Scientist: A leucine on one of the target's helices sits amid the starting binder's side chains. The target is an acyl-CoA thioesterase from Betaproteobacteria, and the binder is a nanobody, numbered sequentially along its chain.

Target: MHRLSMESSKQVVTQRGTTPAPYYANSGPVMHEVLMPVRWGDMDAFAHVNNTVYFRFMEQCRIEWFLKIGAHIEQSDIVPMLVGADCRFIRAIKHPAVARVTIAVGDVGPKVVQTPHEIWVDDTLCAVGDCKIVWISQAANKAIALPEDIRARLVAR

Starting binder: QVQLQESGGGLVQAGGSLRLSCAASGYNISNYFNGWYRQAPGKEREFVAAIIPNGYPLYADSVKGRFTISRDNAKNTVYLQMNSLKPEDTAVYYCAAIYSGPLFLMYWGQGTQVTVSS

The predicted pose of the binder on its target:
Amino acid sequence: MHRLSMESSKQVVTQRGTTPAPYYANSGPVMHEVLMPVRWGDMDAFAHVNNTVYFRFMEQCRIEWFLKIGAHIEQSDIVPMLVGADCRFIRAIKHPAVARVTIAVGDVGPKVVQTPHEIWVDDTLCAVGDCKIVWISQAANKAIALPEDIRARLVAR
Amino acid sequence: QVQLQESGGGLVQAGGSLRLSCAASGYNISNYFNGWYRQAPGKEREFVAAIIPNGYPLYADSVKGRFTISRDNAKNTVYLQMNSLKPEDTAVYYCAAIYSGPLFLMYWGQGTQVTVSS
């Protein structure tokens, strides 16, 4: 029972790299990954990891990647901002487990950067996520064109 | 208001050790990401290490195994133990505080010079 209980109307996703996910066909290589032990307290009353916890998993991976690449602009008011996030739940995760969470770079537009995520337990793809990031000027309270220094860092390994 | 003050930099021979300290005020370090960055002359500021809520450390590949980040929540202070120092570790080291959420906000200290001579 690999996929019909979660996303029966969509392209089957059985393993990373073998079948592209419908939302994230433009994903580049994995830029960062983190192993996150699932805690008993992450589960809801139905003995599955609560849907909101998947977003925390993606957030942890994204923050670590941002720290490593330097997603900030030094000595400026320009900061990255999450402006959209979604998650497609493919297979429920139960304690005990270790979630392997990845981030990649998808579409890089003039202002908006797509960052696809995958969440795996062992060899099973359990969820795919899509996050959208802009850089804003805090003083102007306004999204700005993607700075060239940031664009270069997004594709660097 | 967030304030970060680095100390512990200096001149050291290759193979030596230094311990940097970052005294934080205006926030509780146990609830946020705290990290160290460095900037060598003519280069961009680069990530060195971070410690996240619940104490997991993250390291740049170039320092993994040589540097150790830690914190003392009672003193609201973050540390960077630097061992087996190399001339390429020469840089100004900056302490950083990072708020998580929709916005990623970084606050910087003034920096402390580390010079590793061969």

Colleague: That is the target's Leu67, met by the binder's Tyr37, Phe47 and Ile98. All structures and binding effects here are model predictions, not experimental findings. The best design so far serves as our template.

Scientist: What does Phe33Tyr, in CDR1, do to affinity?

Colleague: Predicted affinity increases, and this mutant becomes the template. Both rings rest against the target's Ile63, so the contacts don't explain the gain from adding a hydroxyl.

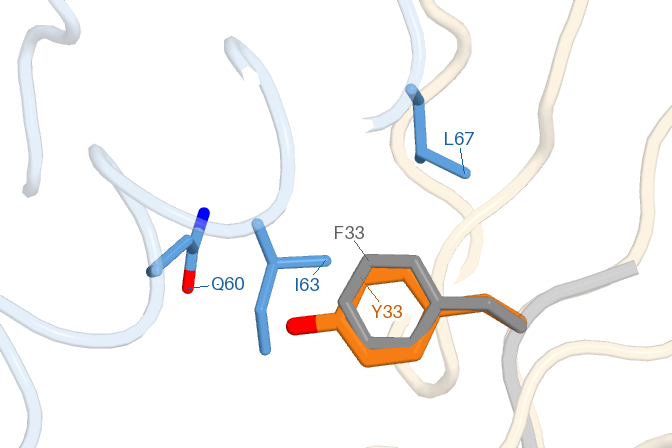
Phe33Tyr beside the target's Gln60, Ile63 and Leu67, with the old side chain gray, the new one orange and target residues blue. In every panel, a dashed line is a polar contact in that particular model; the text counts only contacts that most of the models share.

Scientist: Is Tyr33Ser/Leu103Tyr/Phe104His favourable?

Colleague: No, it is predicted to be highly unfavourable, with no reliable pose. In the template's CDR3, Leu103 lies against the target's Met81 and Ile136, and Phe104 against Phe66, Leu67 and Pro80. More polar side chains may suit these greasy surfaces poorly, but no substitution can be singled out.

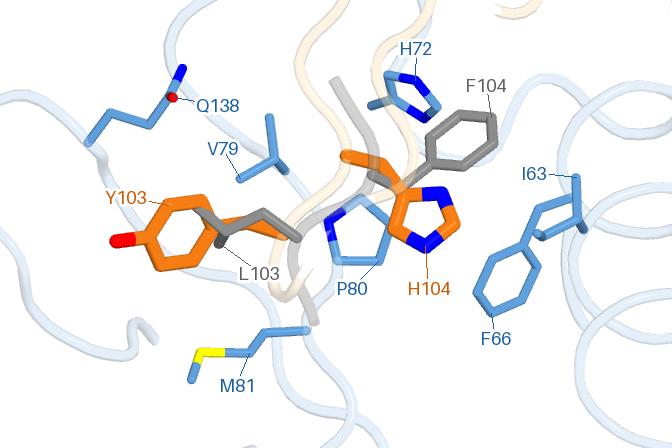
Phe104His and Leu103Tyr near the target's Phe66, Pro80 and Met81.

Scientist: I need a binder at least as good as the template. Does Tyr33Asp/Leu58Thr/Leu103Arg clear that bar?

Colleague: No, it is predicted to fall far short and cannot be placed with confidence. Charges replace side chains covering the target's Ile63, Met81 and Ile136, while CDR2 loses the leucine lying along Glu64 and Lys68. Any of these could hurt.

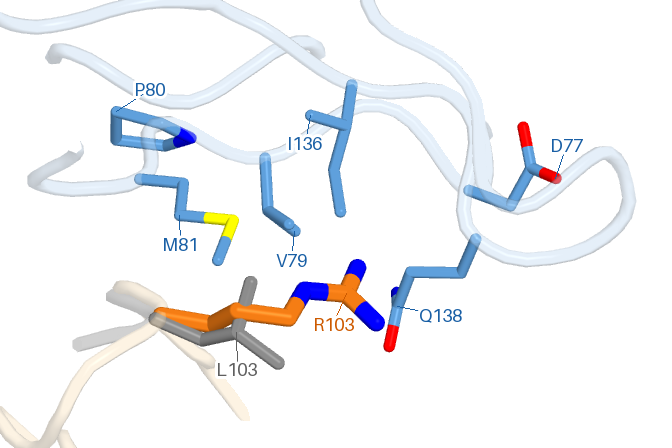
Leu103Arg, laid onto the earlier pose, near the target's Val79, Met81 and Ile136.

Scientist: How does Phe104Leu change affinity?

Colleague: It probably leaves it unchanged, by prediction, so the template stays. Leucine keeps the target's Phe66 and Pro80, including the backbone hydrogen bond to Pro80. It gives up Leu67, and the binder's Trp108 leaves His72, at no evident cost.

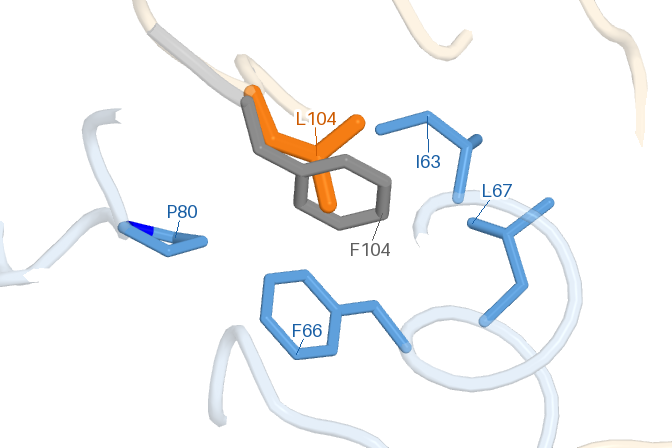
Phe104Leu among the target's Ile63, Phe66, Leu67 and Pro80.

Scientist: Met106Phe, in CDR3: better binder, worse or equivalent?

Colleague: Equivalent in the model, so methionine stays. The ring retains the target's His72 and adds Leu67, while the binder's Phe104 reaches Ile63. Extra contact need not bring extra affinity.

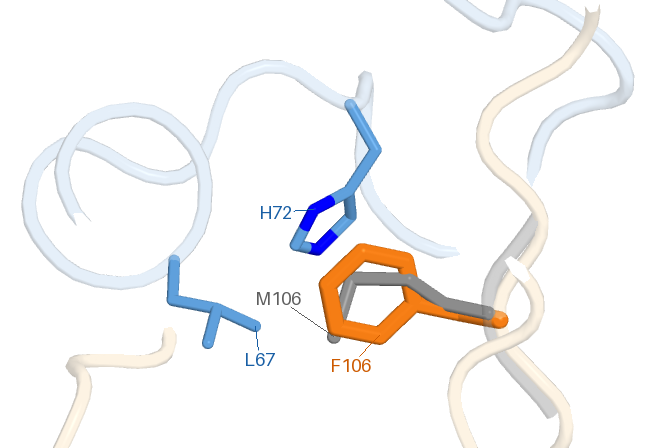
Met106Phe beside the target's Leu67 and His72.

Scientist: Evaluate the effect of Tyr33Gln/Ile98Phe/Leu105Ile.

Colleague: Predicted affinity drops steeply, and no dependable pose emerges. The original side chains meet the target's Ile63, Leu67 and Val79, respectively. Removing the CDR1 ring or crowding Leu67 might be responsible, but the effects are entangled.

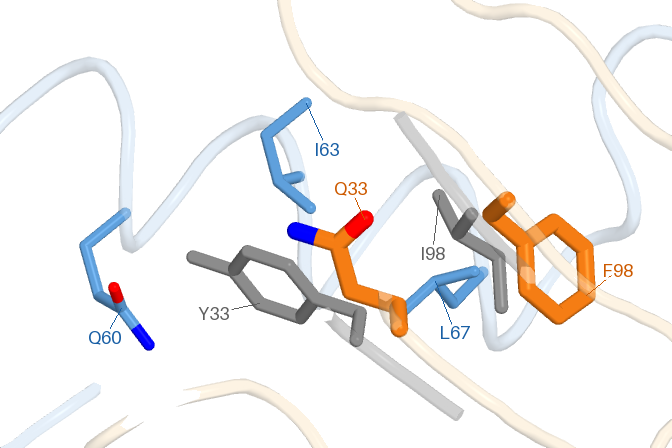
Tyr33Gln and Ile98Phe near the target's Gln60, Ile63 and Leu67.

Scientist: Is Tyr33Asn a favourable change?

Colleague: No, the prediction is unfavourable. Asparagine only grazes the target's Ile63, where tyrosine sits snugly. A short polar side chain probably leaves that hydrophobic surface poorly covered.

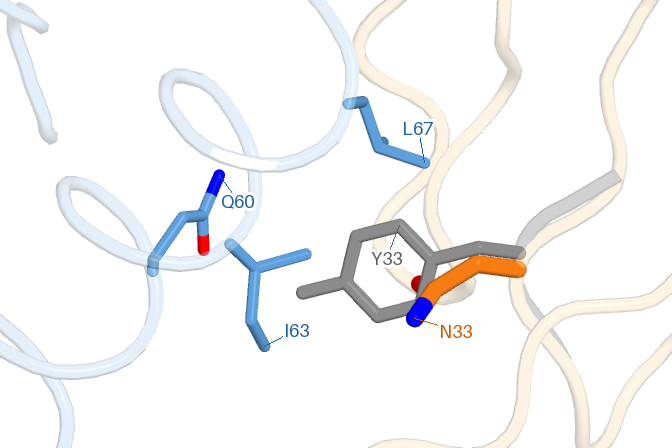
Tyr33Asn facing the target's Gln60, Ile63 and Leu67.

Scientist: Does Gly101Thr, in CDR3, at least match the template?

Colleague: No, it is predicted to fall short. Glycine hardly meets the target's Glu59, whereas threonine presses against it and forms a hydrogen bond. Those gains don't explain the loss; perhaps the loop needs glycine's backbone freedom.

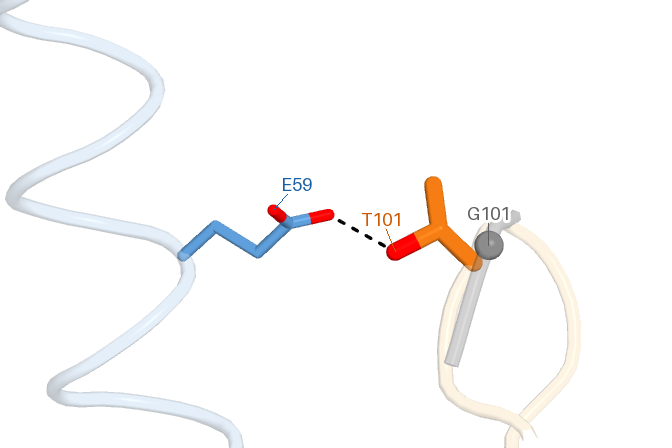
Gly101Thr next to the target's Glu59.

Scientist: How does Leu58Thr alone change affinity?

Colleague: It probably lowers it, according to the model. Threonine hydrogen-bonds to the target's Glu64 but loses Lys68, and the pose shifts. The binder's Tyr33 gains a bond to Glu59, while its Glu44 loses a salt bridge with Arg153 and Trp108 leaves His72. Leucine's longer hydrocarbon may seat the binder better.

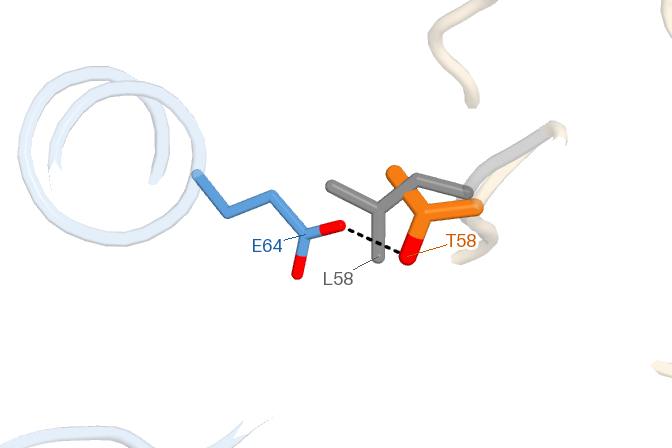
Leu58Thr at the target's Glu64, with the old binder laid onto the new pose.

Scientist: Tyr56Arg, in CDR2: better, worse or equivalent?

Colleague: A better binder, as predicted, and the new template. Tyrosine merely brushes the target's Glu64, but arginine forms a salt bridge with it, a likely source of the gain. The binder's Tyr33 also picks up Leu67 and a hydrogen bond to Gln60.

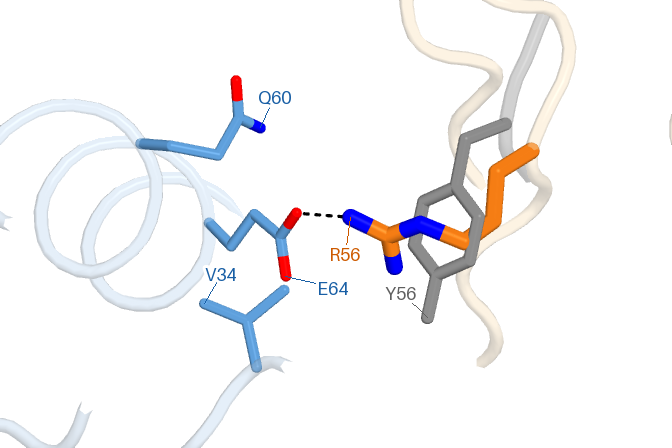
Tyr56Arg near the target's Val34, Gln60 and Glu64.

Scientist: What effect does Phe104Leu have on this template?

Colleague: No discernible effect on predicted affinity, so phenylalanine stays. Leucine trades the target's Leu67 for Ile63 and preserves Phe66, Pro80 and the backbone bond. This patch seems not to require an aromatic ring.

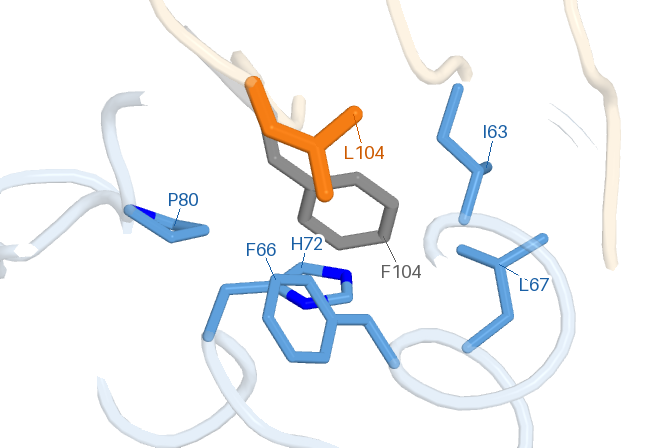
Phe104Leu amid the target's Ile63, Phe66, Leu67, His72 and Pro80.

Scientist: Would Tyr33Ile be favourable?

Colleague: No, it is modelled as unfavourable. Isoleucine still touches the target's Leu67 but loses Ile63 and the bond to Gln60. Being hydrophobic is apparently not enough without the ring's reach.

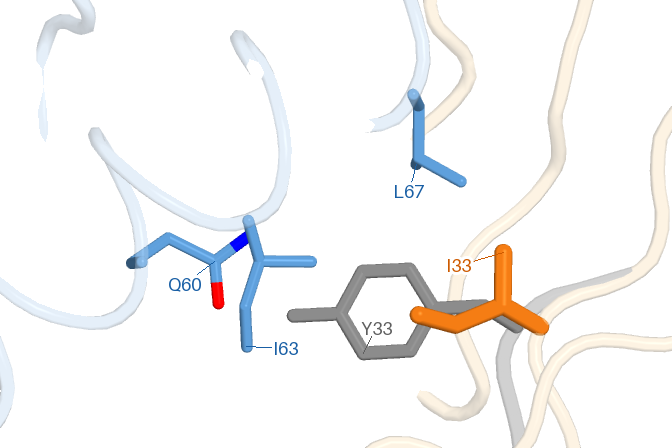
Tyr33Ile opposite the target's Gln60, Ile63 and Leu67.

Scientist: Is Arg56Leu at least as good as the template?

Colleague: No, its predicted binding is weaker. The salt bridge to the target's Glu64 disappears, leucine finds no lasting partner, and the binder's Tyr33 loses its bond to Gln60. Like the original tyrosine, leucine offers no charge to pair with Glu64.

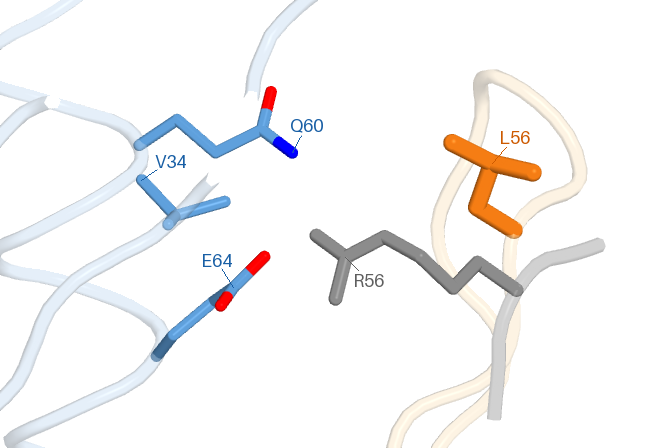
Arg56Leu near the target's Val34, Gln60 and Glu64.

Scientist: How does Tyr33Leu/Phe104Met/Met106Lys change affinity?

Colleague: The model suggests it lowers it greatly. Leu33 keeps only the target's Leu67, and Met104 loses Phe66 and the backbone bond to Pro80, though Lys106 still meets His72. The binder's Tyr37 also loses its bond to the Leu67 backbone, and Trp108 leaves His72. The damage is too widespread to assign to one substitution.

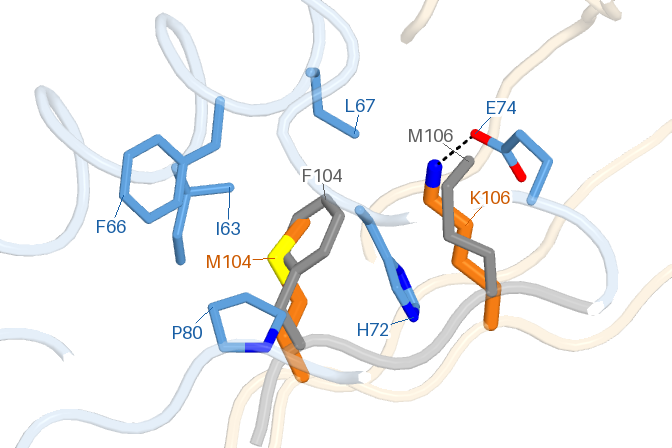
Phe104Met and Met106Lys near the target's Phe66, Leu67, His72 and Pro80.

Scientist: Leu58Ser: better, worse or equivalent?

Colleague: A much worse binder, by prediction. Serine scarcely reaches the target's Glu64, and the binder's Tyr33 slips off Leu67, although Ile52 gains Gln60. Together with the threonine result, this suggests position 58 needs nonpolar bulk against the glutamate's carbon chain.

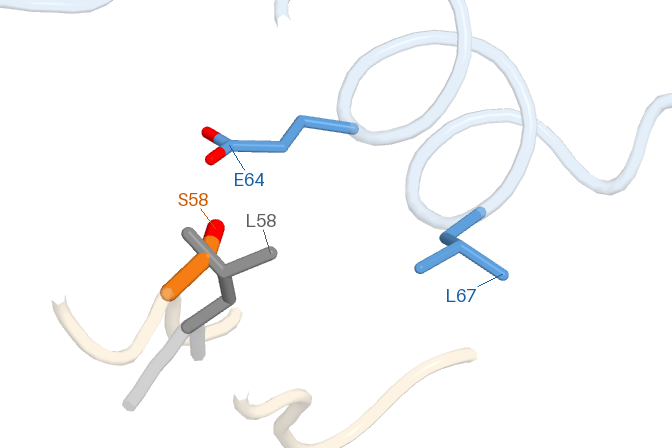
Leu58Ser beside the target's Glu64 and Leu67.

Scientist: Evaluate the effect of Ile52Thr/Ser100Pro/Leu105Arg.

Colleague: Predicted affinity increases, making this the template. In CDR2, Thr52 settles against the target's Gln60 and Glu64, which isoleucine only skims. In CDR3, Pro100 touches Ile63 more lightly than serine, and Arg105 exchanges contact with Val79 for a hydrogen bond to Gln138.

Elsewhere in the binder, Gly101 gains a backbone bond to the target's Glu59 and Arg56 leans on Val34 and Glu64, while Tyr33 loses its bond to Gln60. Proline may stiffen the loop usefully, but no substitution can claim the credit alone.

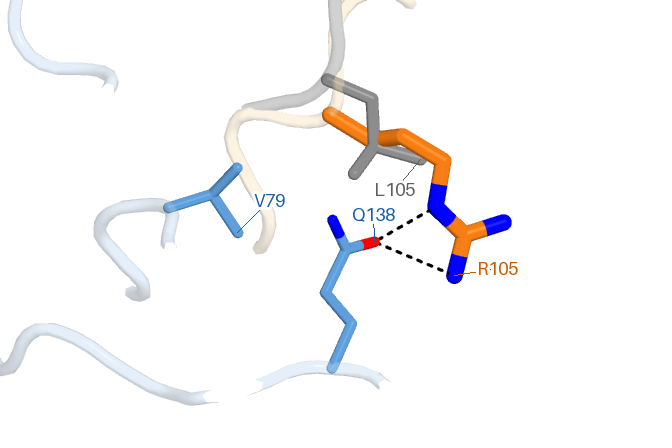
Leu105Arg near the target's Val79 and Gln138.

Scientist: Is Phe104Leu favourable in this setting?

Colleague: It is predicted to be neutral, so the template stands. Leucine again swaps the target's Leu67 for Ile63 while holding Phe66 and Pro80. A backbone bond to His72 appears, but the binder's Leu58 leaves Lys68 and Trp108 leaves His72.

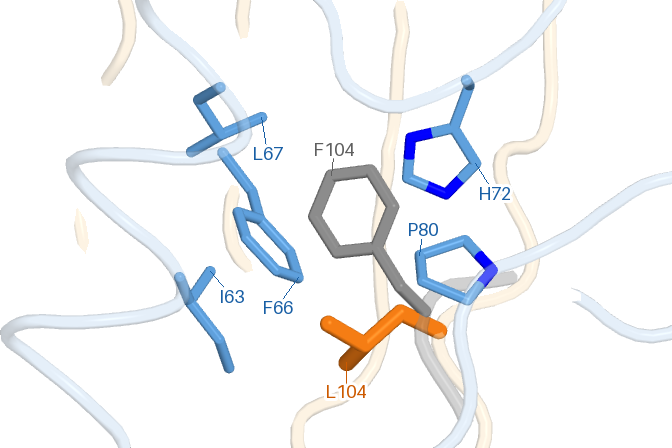
Phe104Leu with the target's Ile63, Phe66, Leu67, His72 and Pro80.

Scientist: Which design comes out best overall?

Colleague: The one carrying Phe33Tyr/Ile52Thr/Tyr56Arg/Ser100Pro/Leu105Arg. It is predicted to bind far better than the start, with a confidently modelled interface.

Final binder: QVQLQESGGGLVQAGGSLRLSCAASGYNISNYYNGWYRQAPGKEREFVAAITPNGRPLYADSVKGRFTISRDNAKNTVYLQMNSLKPEDTAVYYCAAIYPGPLFRMYWGQGTQVTVSS

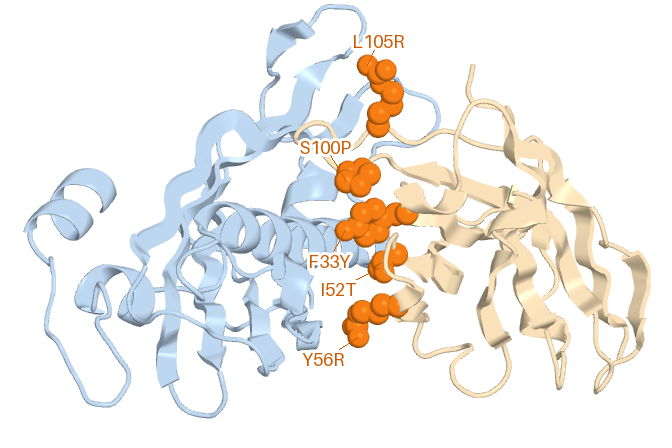
The final complex, with the target pale blue, the binder pale orange and side chains that differ from the start as orange spheres.

Scientist: What does this target want from a binder?

Colleague: The predictions favour hydrophobic cover for the target's Ile63 and Leu67, from tyrosine at binder position 33 alongside Phe47 and Ile98. At the target's Glu64, they favour arginine at 56 for charge pairing and leucine at 58 for bulk.

In CDR3 they favour glycine at 101, and phenylalanine or leucine at 104 against the target's Phe66 and Pro80. Methionine or phenylalanine serves at 106. The best design also keeps Leu103 on the target's Met81 and Ile136, backbone bonds to Pro80 and Leu82, and framework salt bridges from Glu44 to Arg153 and Arg45 to Glu74. Thr52, Pro100 and Arg105 are supported only as a set.

The predictions argue against losing the ring at 33, the charge at 56 or the bulk at 58. A new hydrogen bond is no guarantee either: threonine makes one at 58 and at 101, yet each lowers predicted affinity.